The target is an N-acetyltransferase from Anaerosacchariphilus polymeriproducens.

Target sequence: MIETERLLLHPLTGHQFWFLIRKTDRVVVGSADFKDIPNAAQEVEIGYGLGKKFEHNGYMTEVVQAMCDWAIEQENVLHIIAETETDGFASQRILQRCGFVEEKCGDTIWWRK

Starting minibinder: MLSREEVIRGRRYRVEVADVRPAPRASPDRPDLESFTLRILDADGEVLFQHSPRGRGASQFLEDLLDSAGPENAEAVVESLAEGARR

The predicted pose of the binder on its target:
Amino acid sequence: MIETERLLLHPLTGHQFWFLIRKTDRVVVGSADFKDIPNAAQEVEIGYGLGKKFEHNGYMTEVVQAMCDWAIEQENVLHIIAETETDGFASQRILQRCGFVEEKCGDTIWWRK
Amino acid sequence: MLSREEVIRGRRYRVEVADVRPAPRASPDRPDLESFTLRILDADGEVLFQHSPRGRGASQFLEDLLDSAGPENAEAVVESLAEGARR
């Protein structure tokens, strides 16, 4: 089970998808996923979303960090990757805080940790 | 596009799965993997929540989300994501 200081990541059975549950009141604040099994380069792509009311509370930084720490412990996972819009500055800052490095820039930006 | 309307505490929400397509760069072991966008919208059509996961069958994902999701009631999940904490 994946857990942060404030959040419990609860899986949707049969999917690589988690609800983000705030521990204090059991409110669902968002969701996160891994998009596929590891690719040939041993990378997994992370995705996430927050409910509009829960933005700007540091929740997603906590989630991304915890999912990365969990994923790197799995077999055949050496790197985590993510894709952001070029104008998706909040998501870009979250990834930077979590140790991701910009790897490619085109129509979108690809990040690797 | 797949969608369901939910009425929770007298408020109308729409839960939709849009932009369904084969997942780009899908692993050979998951040839049926789809990419899609999950949205929750209010009655005025404003997007309250959005996430673009991948899964085996967008229809099954929506059904699992709404009808049999884990230990939580689907209405509570939709309400939380759309409205935040209960008052």
């Amino acid at each position: 089970m994946i857990e942060t200081e404030r959040l419990l990541l609860h899986p949707l059975t049969g999917h690589q998808f988690w609800f983000l549950i705030r521990k204090t009141d059991r409110v669902v604040v968002g969701s996160a996923d891994f998009k596929d099994i590891p690719n040939a380069a041993q990378e997994v792509e992370i995705g996430y979303g927050l409910g509009k009311k829960f933005e700007h509370n540091g929740y997603m930084t906590e989630v991304v960090q915890a999912m990365c720490d969990w994923a790197i412990e799995q077999e055949n996972v050496l790197h985590i990757i993510a894709e952001t819009e070029t104008d998706g500055f909040a998501s870009q800052r979250i990834l930077q805080r979590c140790g991701f490095v910009e790897e490619k820039c085109g129509d979108t930006i690809w990040w690797r940790k | 596009m797949l969608s369901r309307e939910e009425v929770i505490r007298g408020r109308r929400y729409r839960v939709e799965v849009a932009d369904v397509r084969p997942a780009p760069r899908a692993s050979p072991d998951r040839p049926d993997l789809e990419s899609f966008t999950l949205r929750i919208l209010d009655a005025d059509g404003e997007v309250l929540f959005q996430h673009s996961p991948r899964g085996r069958g967008a229809s099954q994902f929506l059904e699992d989300l709404l009808d049999s999701a884990g230990p939580e009631n689907a209405e509570a999940v939709v309400e939380s994501l759309a409205e935040g904490a209960r008052r």

Every structure and outcome here is a computed prediction, and none has been tested at the bench.

## Candidate 1: E72L/E83K

Given E72L/E83K, the variant is expected to fall far short of the starting design in binding the target. The binder's loop residue E72 starts without a consistent contact, while E83, in helix 2, hydrogen bonds through its backbone to target K53. The variant cannot be placed reliably. A lysine might repel K53, but the two mutations can't be separated here.

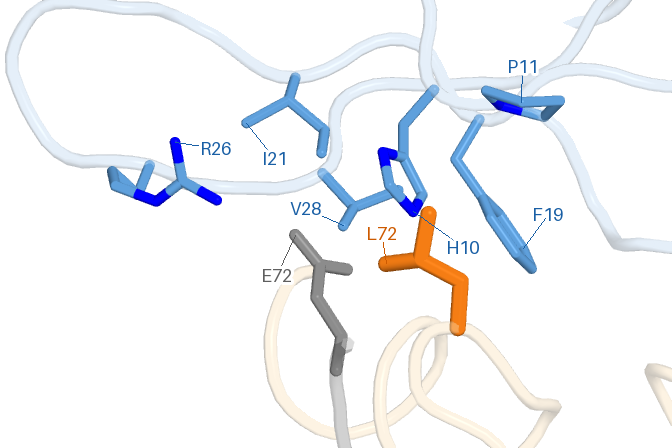
E72L overlaid on the earlier pose near target H10, F19 and R26, with the old side chain gray, the new one orange and target residues blue. Here and below, any dashes link polar atoms that lie close in one sampled model; a bond that most other predictions lack is treated as absent in the text.

## Candidate 2: H51Y

With H51Y, predicted affinity worsens. The binder's H51, on strand 5, nestles among target F17, S31, A32, D33 and Y48, hydrogen bonding to S31, D33 and the Y48 backbone. The variant has no trustworthy pose, plausibly because tyrosine is too long for this site and cannot reproduce the bonds of histidine's ring.

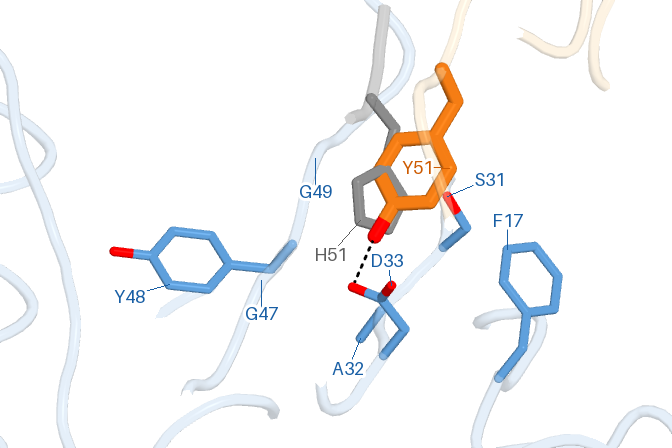
H51Y among target F17, S31, D33 and Y48.

## Candidate 3: H51L/P71H

Judged against the starting design, the H51L/P71H variant's modelled hold is looser, and its placement is uncertain. Leucine's side chain cannot make histidine's hydrogen bonds to target S31, D33 and Y48. That makes it the likelier cause, since the binder's loop residue P71 has no regular partner, though P71H could contribute.

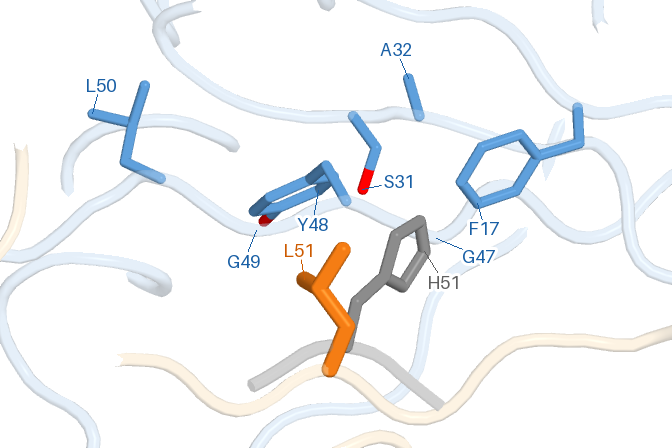
H51L overlaid on the earlier pose, near target F17, S31 and Y48.

## Candidate 4: A69P/S80R

Provided A69P/S80R is present, the binder's hold is predicted to loosen sharply. Its S80, in helix 2, rests against target V28, while loop residue A69 makes no lasting contact. Arginine may crowd the interface or proline may distort the loop, but there is no dependable pose to decide between them.

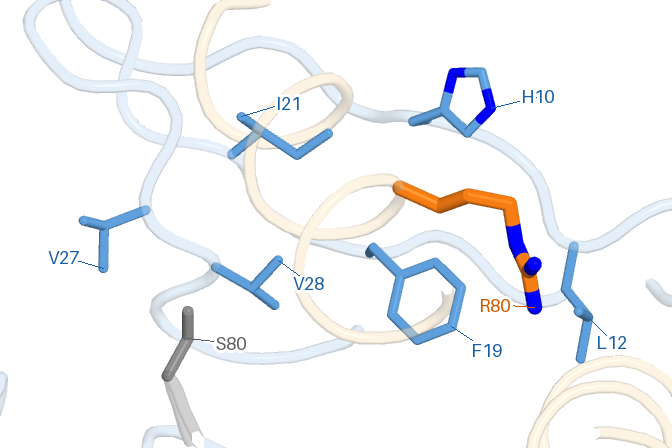
S80R overlaid on the earlier pose, near target F19, I21 and V28.

## Candidate 5: L81Y

Bottom line on L81Y: predicted binding is about the same. On the binder's helix 2, tyrosine keeps leucine's contacts with target V28 and G30 and also reaches F19, while binder P53 loses touch with target D33. There seems to be room for a ring but no net reward, so leucine stays.

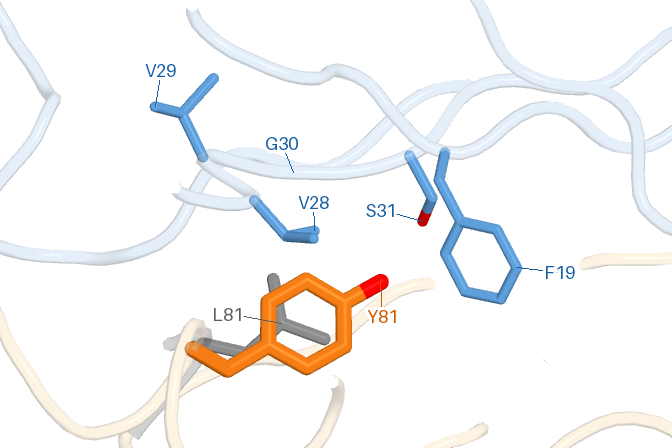
L81Y beside target F19, V28 and G30.

## Candidate 6: R86P

Given R86P, the variant is expected to surpass the starting design in binding, and it becomes the best design so far. Neither residue at this position in the binder's tail contacts the target consistently. Elsewhere, binder L65 gains contact with target F17, and binder P71 with target I21. The benefit looks indirect, perhaps because proline restricts the tail's motion.

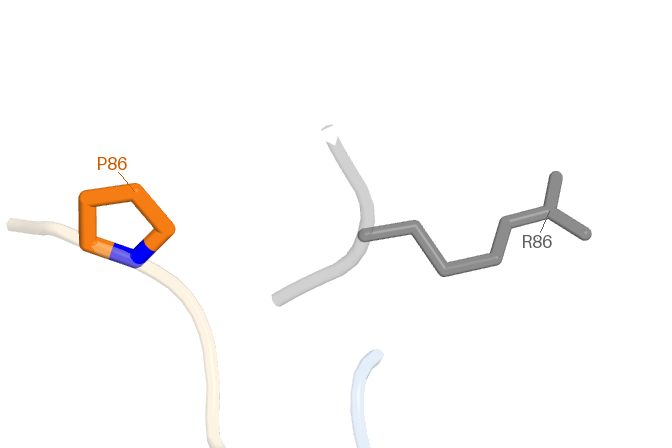
R86P with the old binder overlaid on the new pose and no target residue close enough to draw.

## Candidate 7: E72V

With E72V added, computed affinity worsens greatly. The binder's E72 only grazes target R26, yet valine leaves the complex without a reliable pose. So faint a contact doesn't explain so large a loss, although the loop may depend on glutamate's charge or tolerate a branched residue poorly.

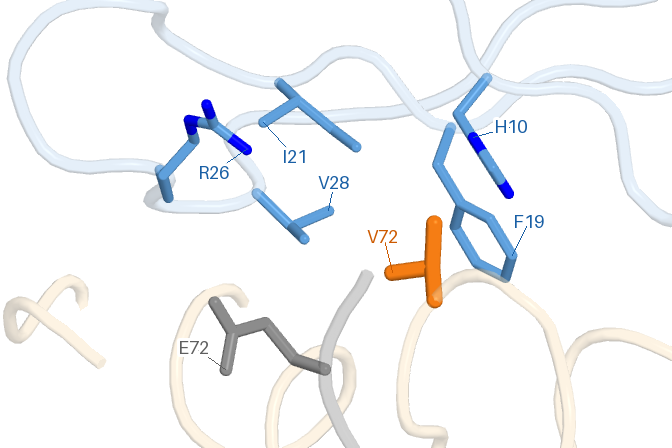
E72V overlaid on the earlier pose, near target H10, F19 and R26.

## Candidate 8: H51N

Judged against the best design so far, the H51N variant's predicted hold is looser. Asparagine still hydrogen bonds to target S31 and D33 and touches Y48, but loses the Y48 backbone bond and the ring's wider packing, including F17, A32, G47 and G49. Binder L65 also leaves target F17. Polarity alone appears insufficient without a ring that fills the site.

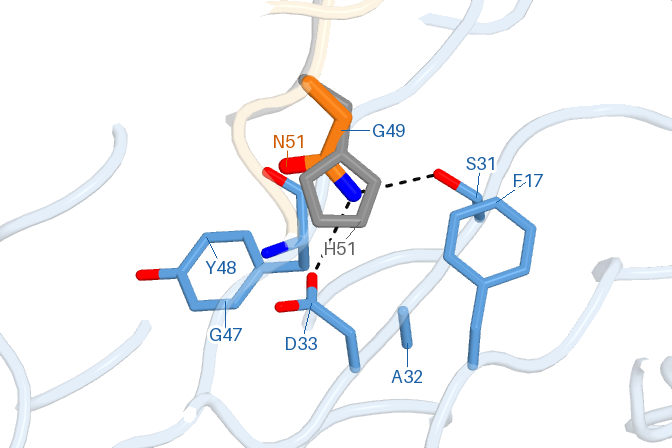
H51N among target F17, S31, D33 and Y48.

## Candidate 9: L62F

With L62F present, the binder's modelled hold stays about level, and the mutation is dropped. Neither side chain at this helix 1 position engages the target. Binder R54 gains a backbone hydrogen bond to target D33 and binder P71 loses contact with target H10, to no clear net effect.

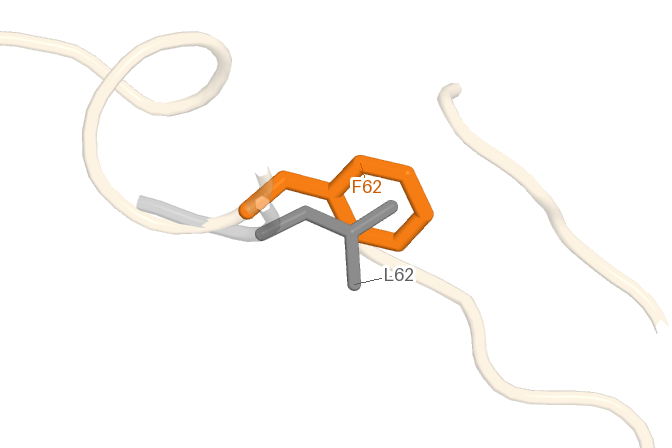
L62F, with no target residue near enough to show.

## Candidate 10: L81M/E83N

Bottom line on L81M/E83N: poorer predicted binding. In the binder's helix 2, methionine keeps target V28 but loses G30, and asparagine has only a backbone hydrogen bond to target K53, where E83 now forms a salt bridge. Binder P71 also slips off target I21. Either the lost charge pair or the thinner packing could be responsible.

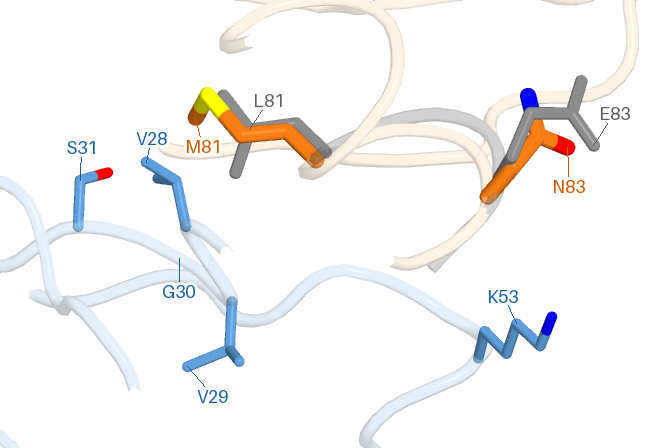
L81M/E83N near target V28, G30 and K53.

## Candidate 11: D29L

Given D29L, the variant is expected to roughly equal the best design so far in binding. The binder's loop aspartate just brushes target I37, whereas leucine settles against it, a natural hydrophobic pairing. Binder L65 loses target F17, however, and with no overall gain D29 stays.

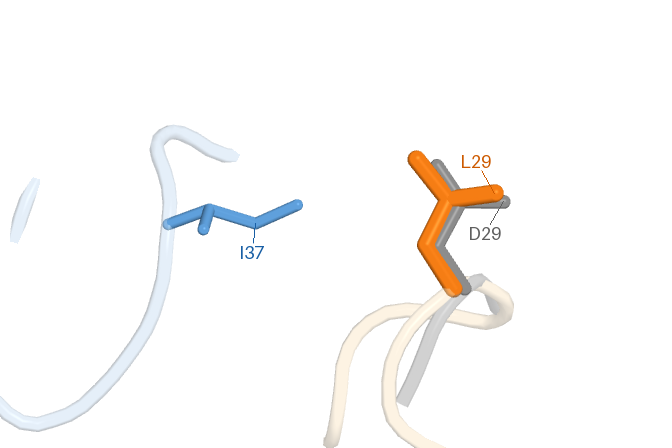
D29L beside target I37.

## Candidate 12: A76H

With A76H, predicted affinity improves greatly, and the mutation joins R86P in the best design so far. Alanine in the binder's helix 2 has no stable contact, but histidine reaches the backbone of target R26 and hydrogen bonds to it.

The surrounding interface shifts too. Binder E72 gains a hydrogen bond to target H10 and contact with F19, and binder S80 meets target V27. In exchange, binder L48, L65 and L81 lose their respective links to target K52, F17 and G30. The gain may reflect this resettling as well as the new bond.

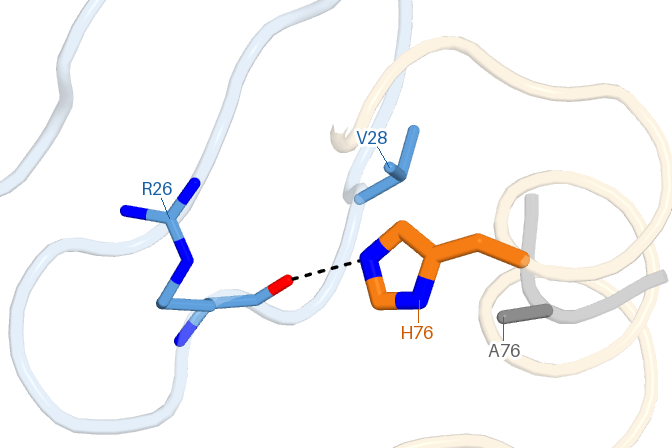
A76H beside target R26 and V28.

## Candidate 13: R54F

Judged against the best design so far, the R54F variant's computed hold is neither firmer nor looser. On the binder's strand 6, phenylalanine lies against target K35 as arginine does, but gives up the salt bridge to target E45. That bridge appears dispensable, though R54 is retained.

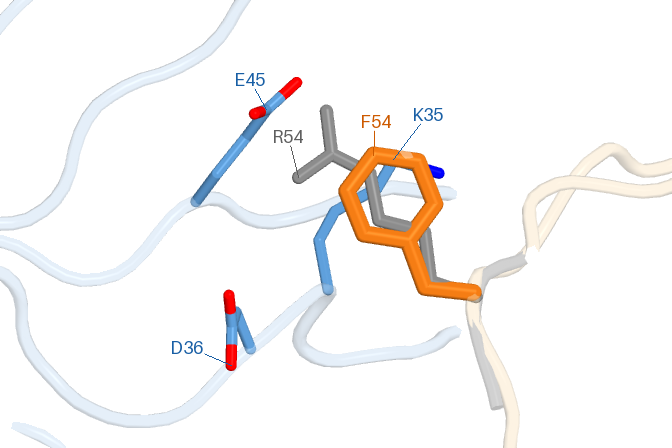
R54F near target K35, D36 and E45.

## Candidate 14: D29E

With D29E present, the binder's hold is predicted to stay much the same, so it isn't carried forward. The longer acid reaches target I37, and binder S27 gains a hydrogen bond to target D36. As with leucine, closer contact with I37 brings no evident benefit.

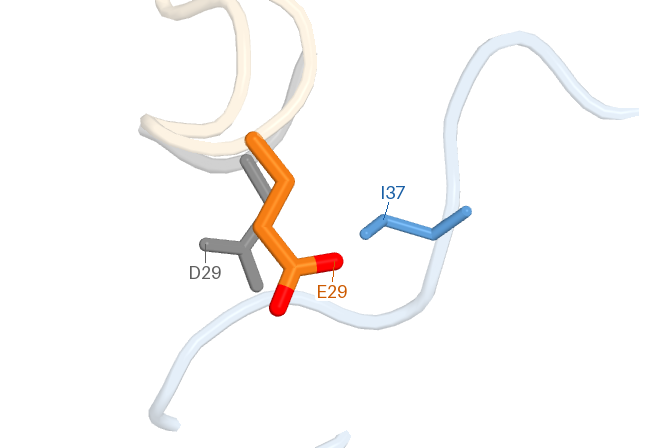
D29E beside target I37.

## Candidate 15: P71L/E72G

Bottom line on P71L/E72G: much poorer predicted binding. In this binder loop, leucine keeps proline's contacts with target H10 and I21 and trades R26 for F19. Glycine loses all of glutamate's interactions with target H10 and F19, including the H10 hydrogen bond. Farther away, binder S27 lets go of target D36 and I37. Losing E72 is a plausible cause, but both mutations could also make the loop floppier.

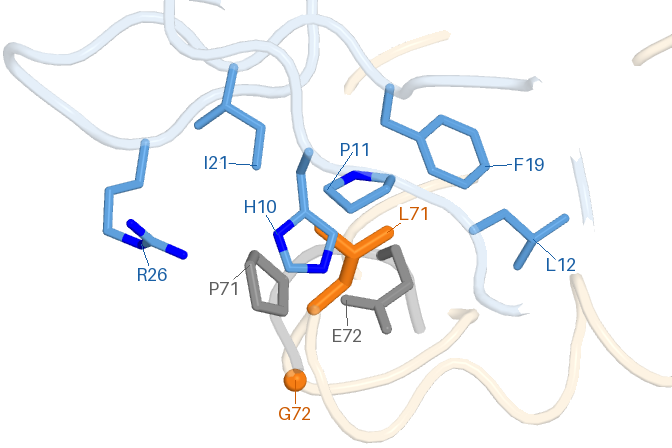
P71L/E72G near target H10, F19, I21 and R26.

## Candidate 16: H51N/N73S

Given H51N/N73S, the variant is expected to fall short of the best design so far in binding. Binder loop position 73 has no persistent contact either way. Asparagine at 51 again keeps the bonds to target S31 and D33 while losing the Y48 backbone bond and most of the packing. Since H51N alone also fares worse, it probably accounts for this result.

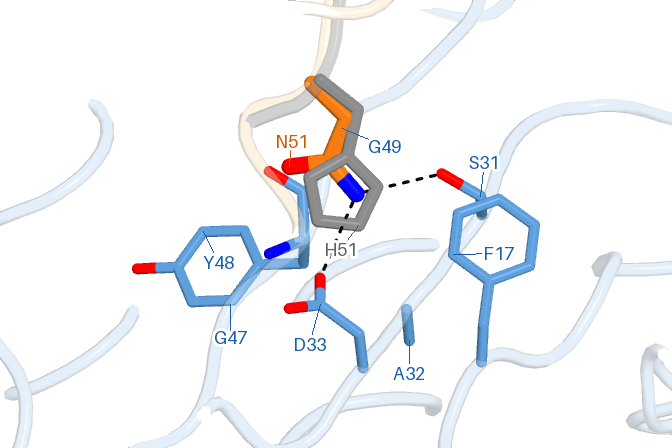
H51N among target S31, A32, D33 and Y48.

## Candidate 17: A23S

With A23S, modelled affinity worsens. Serine gives this previously unengaged binder loop position a hydrogen bond to target D36, which also picks up binder R25 and a salt bridge from binder R54. Meanwhile, binder R30 loses its salt bridge to D36, and binder S27 loses both D36 and I37. The new arrangement seems to displace a more favorable one.

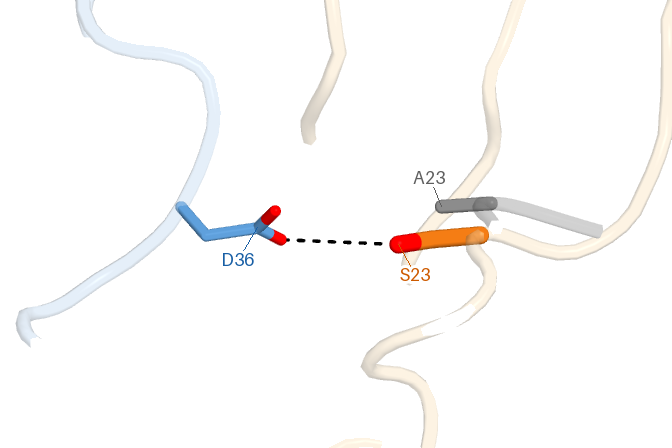
A23S beside target D36.

## Candidate 18: G55I/R87L

Judged against the best design so far, the G55I/R87L variant's predicted hold is firmer, and both mutations are kept. Neither original residue has a regular target partner. Isoleucine on the binder's strand 6 now leans on target F17, while the terminal leucine tucks against target I21 and V28 and forms a backbone-to-backbone hydrogen bond with R26.

Binder L48 also regains its backbone bond to target K52, though binder S27 releases target D36 and I37. Covering hydrophobic surface probably helps, but neither mutation is tested alone.

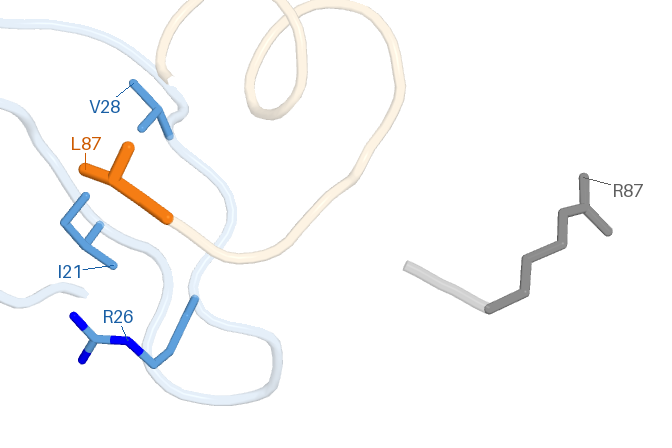
R87L near target I21, R26 and V28, with the old binder overlaid on the new pose.

## Candidate 19: E72V

Provided E72V is present in this newer background, the binder's hold is predicted to loosen drastically. Valine touches target H10, F19 and I21 but cannot keep glutamate's hydrogen bond to H10. Binder I55 also loses target F17, and binder L81 loses its backbone bond to target K53. The added hydrophobic contact apparently doesn't compensate, and E72 stays.

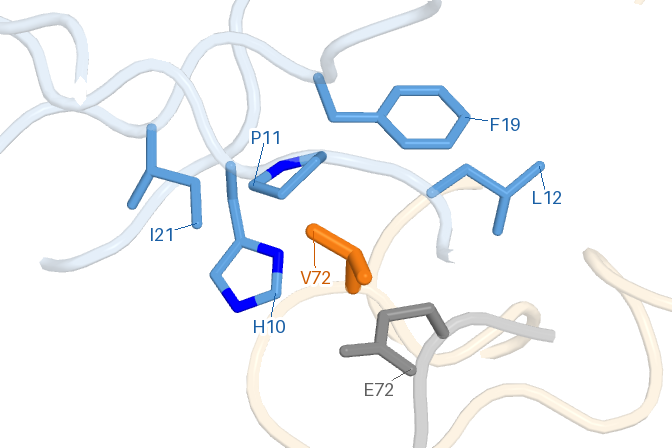
E72V near target H10, F19 and I21.

## What the predictions favor

The best design overall is candidate 18, carrying G55I/A76H/R86P/R87L. It is predicted to bind far better than the start, with a confidently modelled interface.

Final sequence: MLSREEVIRGRRYRVEVADVRPAPRASPDRPDLESFTLRILDADGEVLFQHSPRIRGASQFLEDLLDSAGPENAEHVVESLAEGAPL

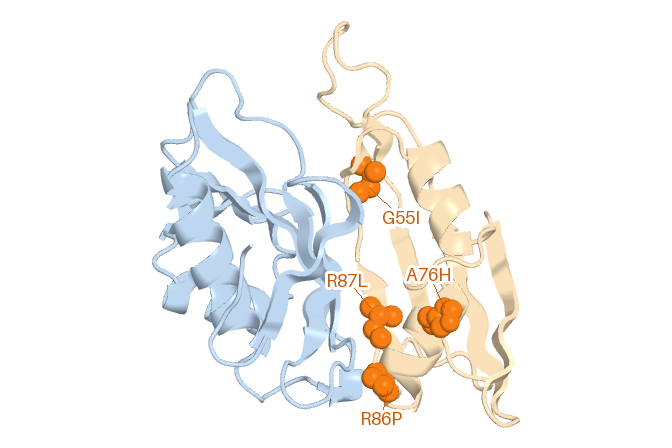
The final complex, with the target pale blue, the binder pale orange and side chains that differ from the start as orange spheres.

The predictions favor histidine at binder position 51, where it combines ring packing with hydrogen bonds to target S31, D33 and the Y48 backbone. They also favor glutamate at 72: every candidate that replaces it fares far worse. Its bond to target H10 can be only part of the reason, since the position is sensitive before that bond appears.

Around these, the models place hydrophobic binder residues: F49 against target G30 and G49 to G51, P53, I55 and F61 on target F17, V77 on target F19, L81 on target V28, and L87 on target I21 and V28. Backbone hydrogen bonds to target R26, K35, K52 and K53 and salt bridges to D36 and K52 supply polar contacts. Histidine at binder 76 and proline at 86 each help as single mutations, although neither holds a steady target contact in the final model.

The changes to avoid are tyrosine, leucine or asparagine at 51, valine, leucine or glycine at 72, serine at 23, and the pairs A69P/S80R and L81M/E83N, with the caveat that the leucines and glycine are seen only in double mutants. Binder positions 29, 54 and 62 tolerate the substitutions tried, as 81 tolerates tyrosine, but an extra contact alone is no guarantee of better predicted binding.